# Designing a nanobody against a plasmid-like protein from Pseudomonadota

Target sequence: MAAVTTSRRPSPLQRRVLIVLAALDAKRPGPVATRDIERVLEQGGDAPVYGPNLRASCRRMEAAGWLRTLRAPNLQLAVELTEAGRGIAEPLFRGQNARLKRHDND

Starting nanobody: QVQLVESGGGLVQPGGSLRLSCAASGFSISFASMTWVRQAPGKGPEWIAVINELFGIRRTDSTKGRFTISRDNAKNTLYLQMTSLKPEDTALYYCAKGRLFTGEIQYRGPGTQVTVSS

Predicted structure:
Amino acid sequence: MAAVTTSRRPSPLQRRVLIVLAALDAKRPGPVATRDIERVLEQGGDAPVYGPNLRASCRRMEAAGWLRTLRAPNLQLAVELTEAGRGIAEPLFRGQNARLKRHDND
Amino acid sequence: QVQLVESGGGLVQPGGSLRLSCAASGFSISFASMTWVRQAPGKGPEWIAVINELFGIRRTDSTKGRFTISRDNAKNTLYLQMTSLKPEDTALYYCAKGRLFTGEIQYRGPGTQVTVSS
């Protein structure tokens, strides 16, 4: 048996996904199609998001226990936060919100 | 192509009210950071209010609660309700689309003039 060094830190893309899911969960709980997440990230203007890369990131987050994946009725991949995922996503959401409020005061 | 077109400005007496509209096309305002900004002649731009689907609504203190930002997602239209208008509110008012996470403005409209005068 070997000691396992694991990363508990989401990647930059995963962080943005978790923030979006936390924000949407507060409004309307339930699964979110990865295509809808892709659209939100693109409308934010941060960086292009390729669907296969987003889907692979979501599968990695599922392996980490942060999401569960589901098939939407149109066979597209959908995701929702687990309780562990909320534990990571909600502080990220609050932290980003606080940074935005700080910039407004500056 | 992103386009923002403001309307609803005009001449109004002190104490009056106006509702400004900003019709958006080429993107959905329901998942964007949307901002009202004003610029008086000879002055720099002043942000008034922002509505962000992820982070909510913020308003500048300088208008003392007299201005309210809102939106109609079905019409893809942003609004600014202005009340108790004062001469110092005279400015070009424009809407802007900003980046979701940083607030950095990416696009703005040409604006609509608001003139508050007797």

All structures and effects on binding described here come from computer prediction, not from experiment.

## CDR1 and CDR3 at the end of a target helix

In the nanobody, numbered sequentially, Phe31 rests on target Val40 and Gln43, while Leu100 lies against target Gly44 and shares a backbone hydrogen bond with it. Might F31Q/L100I make a weaker binder? Yes, it is predicted to be weaker, and the starting design remains the parent, the best so far. The variant has no reliable placement on the target, and either swap could be responsible.

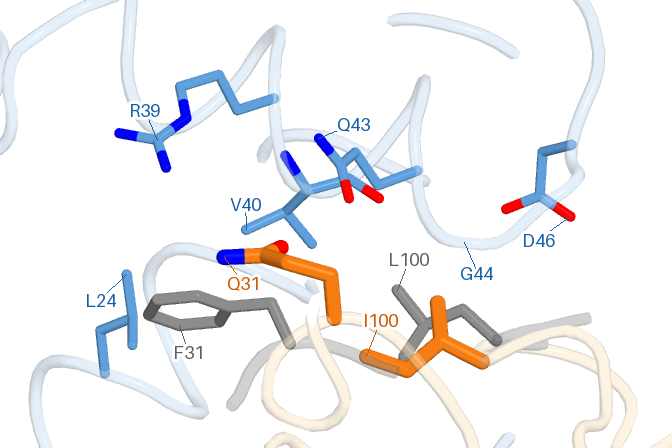
F31Q/L100I near target Val40, Gln43 and Gly44, with old side chains in gray, new ones in orange and target residues in blue. Throughout, dashed lines are the polar contacts of just the one model drawn; the discussion ignores those that don't recur across predictions.

Binder Arg99 hydrogen-bonds to the backbone of target Gly45. Imagine a version that differs from the parent only by R99K: how would its affinity compare? Predicted affinity is higher, so this becomes the parent. Lys99 trades the hydrogen bond for packing against target Gly45 and Asp46. Its slimmer tip may fit this loop better while keeping a positive charge near the aspartate.

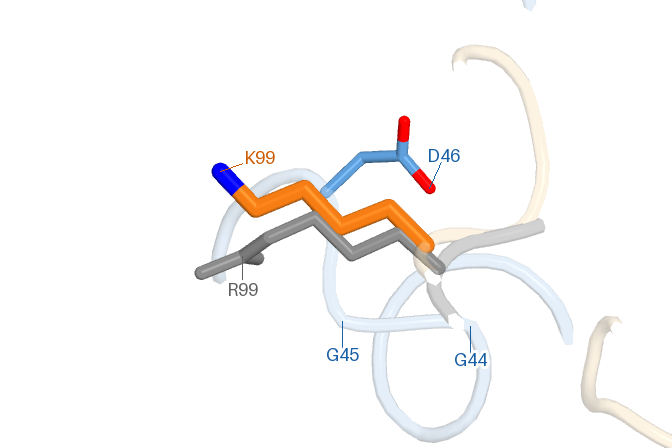
R99K beside target Gly44, Gly45 and Asp46.

Binder Asn52 grazes target Leu100, while the binder's own Leu100 makes backbone hydrogen bonds to target Gly44 and Asp46. Does N52M/L100H weaken binding? Yes, predicted binding falls sharply, and the pair is dropped. No convincing complex emerges to show which swap does the harm.

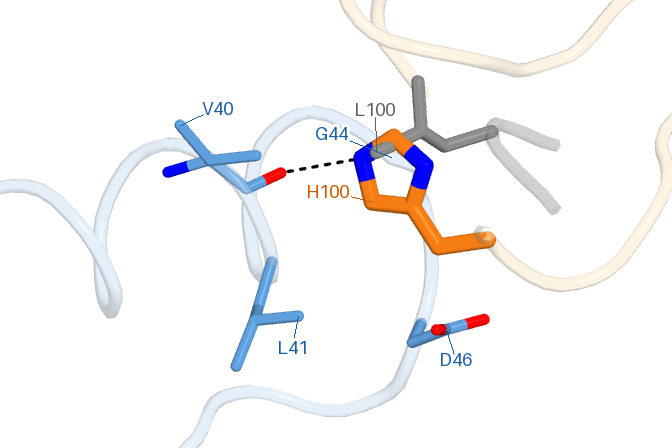
L100H among target Val40, Leu41, Gly44 and Asp46.

## CDR3 and its CDR2 neighbours

Binder Phe101 nestles among target Arg16, Ile19, Val20, Leu41 and Asp46, and its backbone bonds to Asp46 and Gln96. Will F101L let the binder engage more strongly? No, less strongly in the prediction, so Phe101 stays. Leucine still touches Arg16 and Asp46 and bonds to Gln96, but it loses all three hydrophobic partners and the bond to Asp46. Binder Lys99 also slips off Asp46. Leucine is probably too small for this pocket.

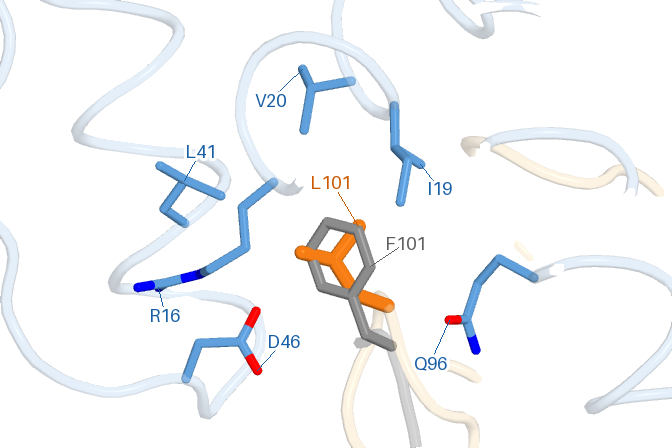
F101L among target Arg16, Ile19, Val20, Leu41 and Asp46.

Binder Lys99 lies along target Gly45 and Asp46. The K99G variant and the parent bind about equally: true or false? False; the variant is predicted to bind worse and is set aside. Glycine only brushes target Gly44 and Asp46. A new hydrogen bond from binder Thr102 to Asp46 apparently cannot make up for the lost packing and charge.

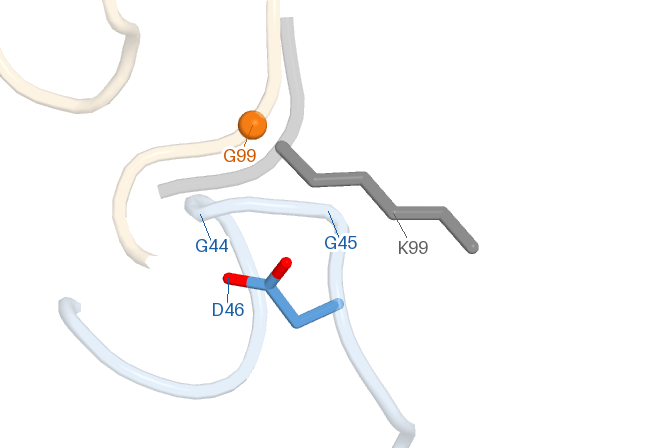
K99G beside target Gly44, Gly45 and Asp46.

Binder Val50 lightly touches target Asp104, and binder Thr102 skims target Asp46, Leu100 and His103. Would you expect V50I/T102I to make a weaker binder? The prediction is a much weaker one, and the parent stands. Added bulk may crowd the interface, but with no dependable model of the variant, such faint contacts leave the large loss unexplained.

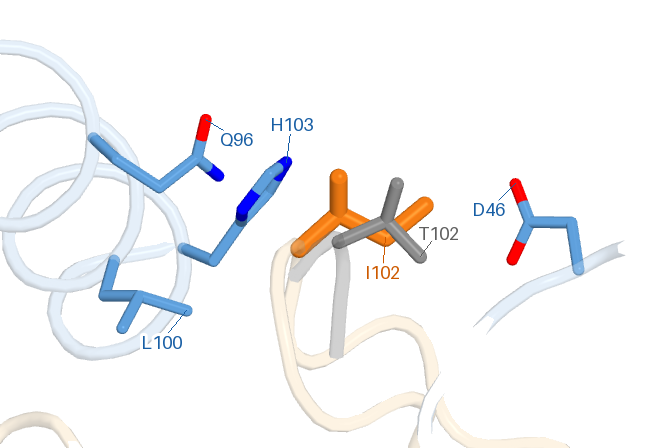
T102I near target Asp46, Leu100 and His103.

Binder Arg58 hydrogen-bonds to target Asn97 and leans on Lys101, while binder Phe101 fills its pocket. Picture the parent with only R58Y/F101H changed: how would affinity compare? Computed affinity is far lower, and neither swap is kept. The variant finds no clear docking position. A polar histidine could suit the pocket poorly, though this step cannot separate that from the loss of arginine.

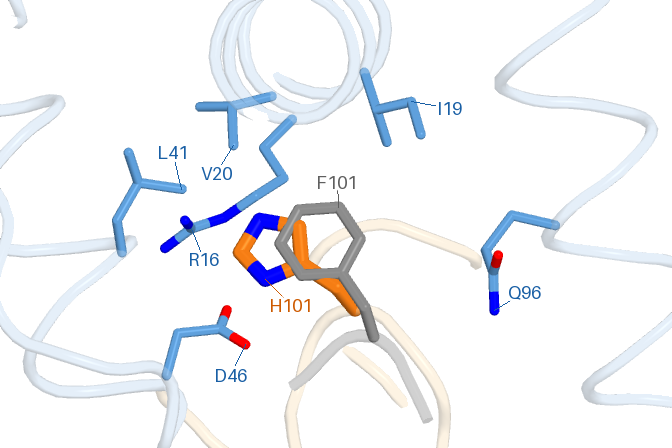
F101H among target Arg16, Ile19, Val20 and Leu41.

## The aromatic contacts around target Ile19

Binder Phe55 sits against target Ile19, Phe93, Gln96, Asn97 and Leu100. Does F55S weaken binding? Yes, greatly, according to the prediction, so the parent is unchanged. No trustworthy bound structure results. A small, polar serine presumably leaves bare the surface that the ring covers.

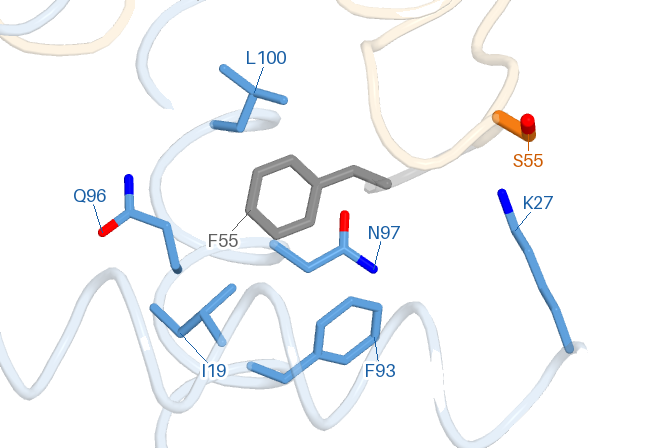
F55S laid onto the parent's pose, with target Ile19, Phe93, Gln96, Asn97 and Leu100.

Binder Phe31 now covers target Arg39, Val40 and Gln43, and binder Phe101 reaches target Ile19, Val20 and Leu41. Will F31H/F101W give a stronger hold? No, the modelled hold is far weaker, and the pair is discarded. The variant cannot be placed with confidence. Tryptophan may overfill the pocket, histidine may be too polar for Val40, or both.

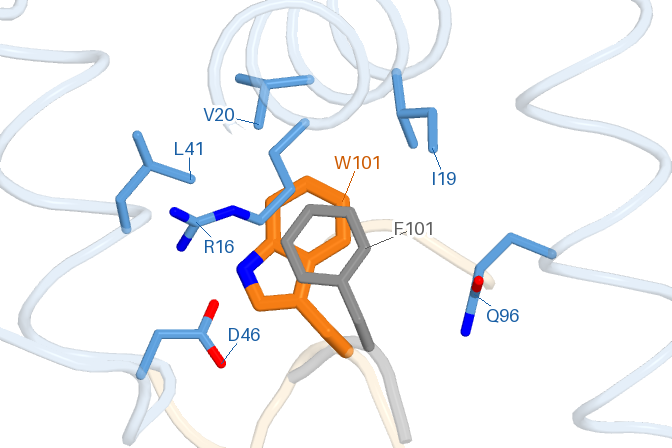
F101W among target Ile19, Val20, Leu41 and Gln96.

Binder Phe55 spans target Ile19 and Phe93. True or false: F55K leaves binding about the same? False; predicted binding is far worse, and phenylalanine stays. As with serine, no settled complex appears. Lysine has length but no flat face, and its charge is probably costly to bury here.

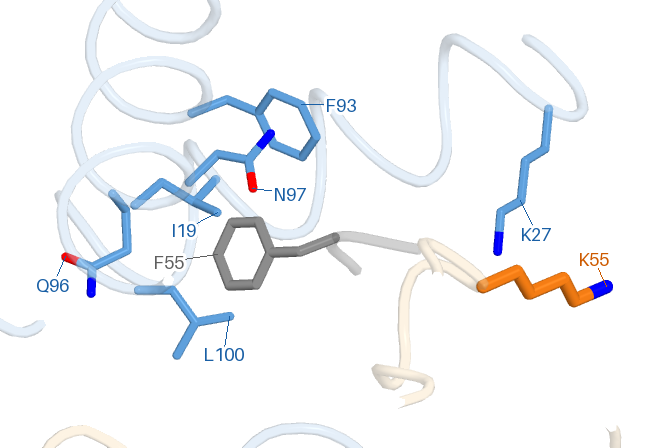
F55K laid onto the parent's pose, with target Ile19, Phe93 and Leu100.

## CDR2 along the target helices

Binder Leu54 touches target Val20 and Ala23. Might L54V make a weaker binder? It is in fact predicted to be stronger, and it becomes the parent. Val54 keeps only the Ala23 contact, while binder Phe101 gains packing against target Gln96. The shorter side chain may let the nanobody settle more snugly.

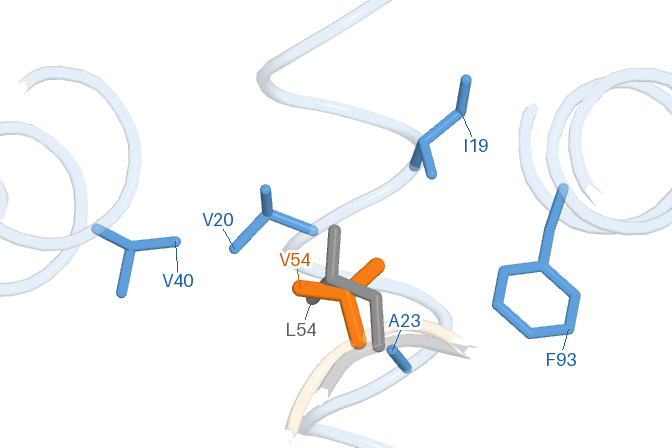
L54V near target Ile19, Val20 and Ala23.

Binder Ile29 has no consistent target contact, while binder Arg58 now lies against target Lys101 and forms a salt bridge with Asp104. Suppose the only difference is I29F/R58K: how does affinity compare? Expected affinity is higher, and both swaps carry forward. Lys58 hydrogen-bonds to target Asn97 and rests on target Leu100. Phe29 makes no lasting contact either, but its neighbour Ser28 gains packing against target Gln43. A reshaped CDR1, the new lysine contacts or both could account for the gain.

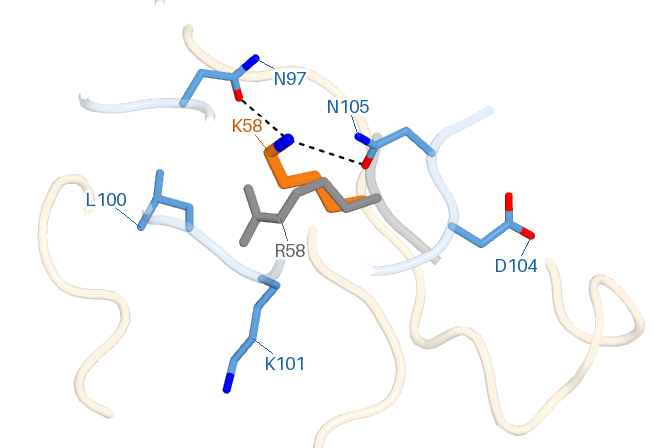
R58K near target Asn97, Leu100, Lys101 and Asp104.

## Nonpolar side chains of CDR2 and CDR3

Binder Leu100 lies on target Gly44, with backbone bonds to Gly44 and Asp46. Does L100V weaken binding? Yes, it is predicted to, so leucine stays. Val100 moves its packing and backbone bonding to target Gln43. Binder Lys99 gains contact with Gly44 and a salt bridge to Asp46, and Phe101 regains target Val20, but binder Ser28 loses Gln43 and Val54 loses Ala23. Branching next to the backbone may shift the loop unfavorably, which would also fit the earlier step containing L100I.

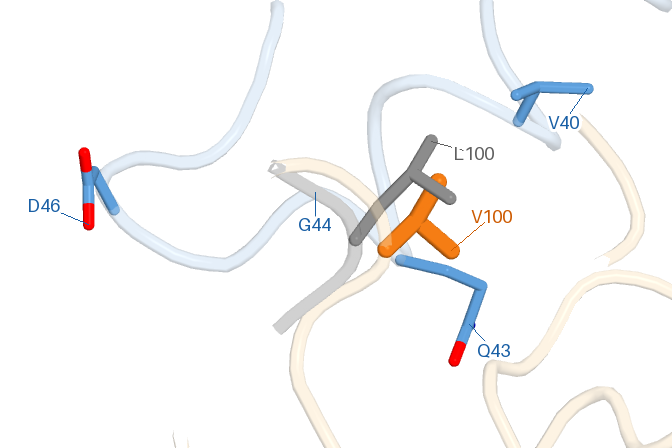
L100V beside target Gln43, Gly44 and Asp46.

Binder Phe55 still covers target Ile19, Phe93 and their neighbours. Will F55L engage the target more strongly? No, far less strongly in the prediction, and the swap is dropped. No credible binding arrangement is found, suggesting that hydrophobicity alone is not enough here.

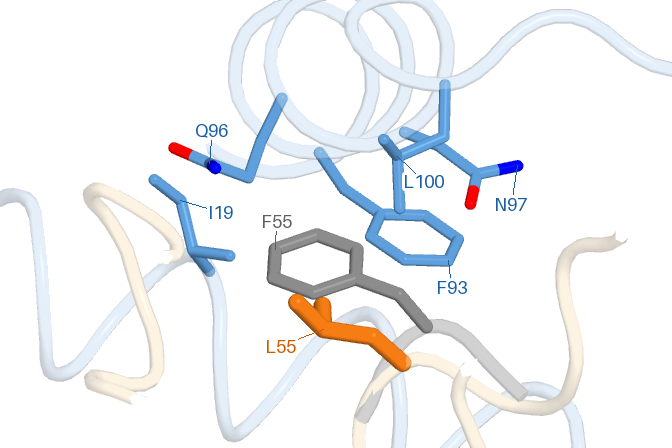
F55L among target Ile19, Phe93, Gln96 and Leu100.

The same ring also lies along target Gln96, Asn97 and Leu100. The F55I variant binds about as well as the parent: true or false? False; computed binding is much worse, and the parent stands. Its position on the target is again uncertain. All four replacements lack a broad aromatic face, the likeliest common cause.

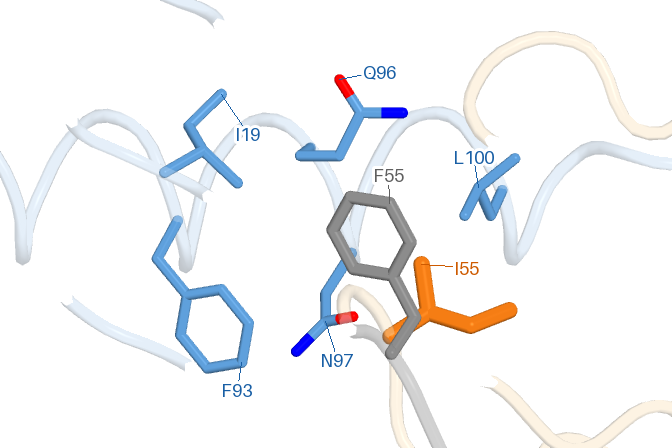
F55I among target Phe93, Gln96, Asn97 and Leu100.

Binder Phe101 now contacts target Arg16, Ile19, Leu41, Asp46 and Gln96. Might F101H alone make a weaker binder? Yes, a far weaker one by prediction, with no well-defined complex, so it is not kept. Histidine thus causes a large predicted loss even without R58Y, probably because its ring is too small and polar for the pocket.

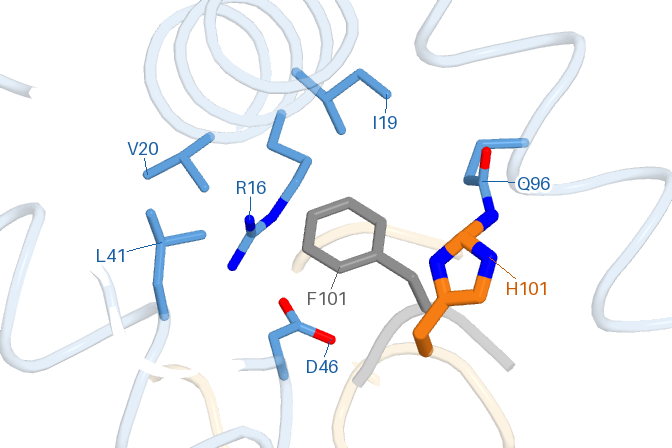
F101H among target Arg16, Ile19, Leu41, Asp46 and Gln96.

## The whole interface

The best design carries I29F/L54V/R58K/R99K. It is predicted to bind far better than the starting nanobody, with moderate confidence in the modelled interface.

Final sequence: QVQLVESGGGLVQPGGSLRLSCAASGFSFSFASMTWVRQAPGKGPEWIAVINEVFGIKRTDSTKGRFTISRDNAKNTLYLQMTSLKPEDTALYYCAKGKLFTGEIQYRGPGTQVTVSS

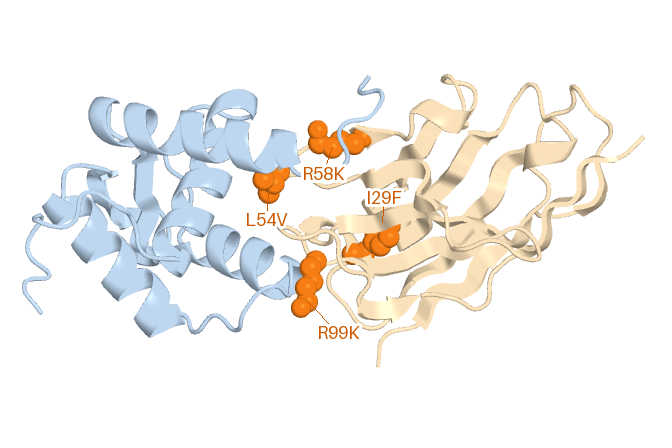
The final complex, with the target in pale blue, the binder in pale orange and side chains that differ from the start as orange spheres.

The predictions favor phenylalanine at binder positions 55 and 101, one against target Ile19 and Phe93, the other among Arg16, Ile19 and Leu41. They disfavor serine, lysine and aliphatic side chains at 55, and leucine or histidine at 101. Tryptophan at 101 and polar replacements for Phe31 fare poorly too, but appear only in paired swaps.

Along the target loop from Gly44 to Asp46, the predictions prefer lysine at binder position 99 to arginine or glycine, and leucine at 100, with its backbone bonds in place, to valine. Beside target Ala23, they prefer a compact valine at 54. Phe29 and Lys58 are favored as a pair, with their separate contributions unknown.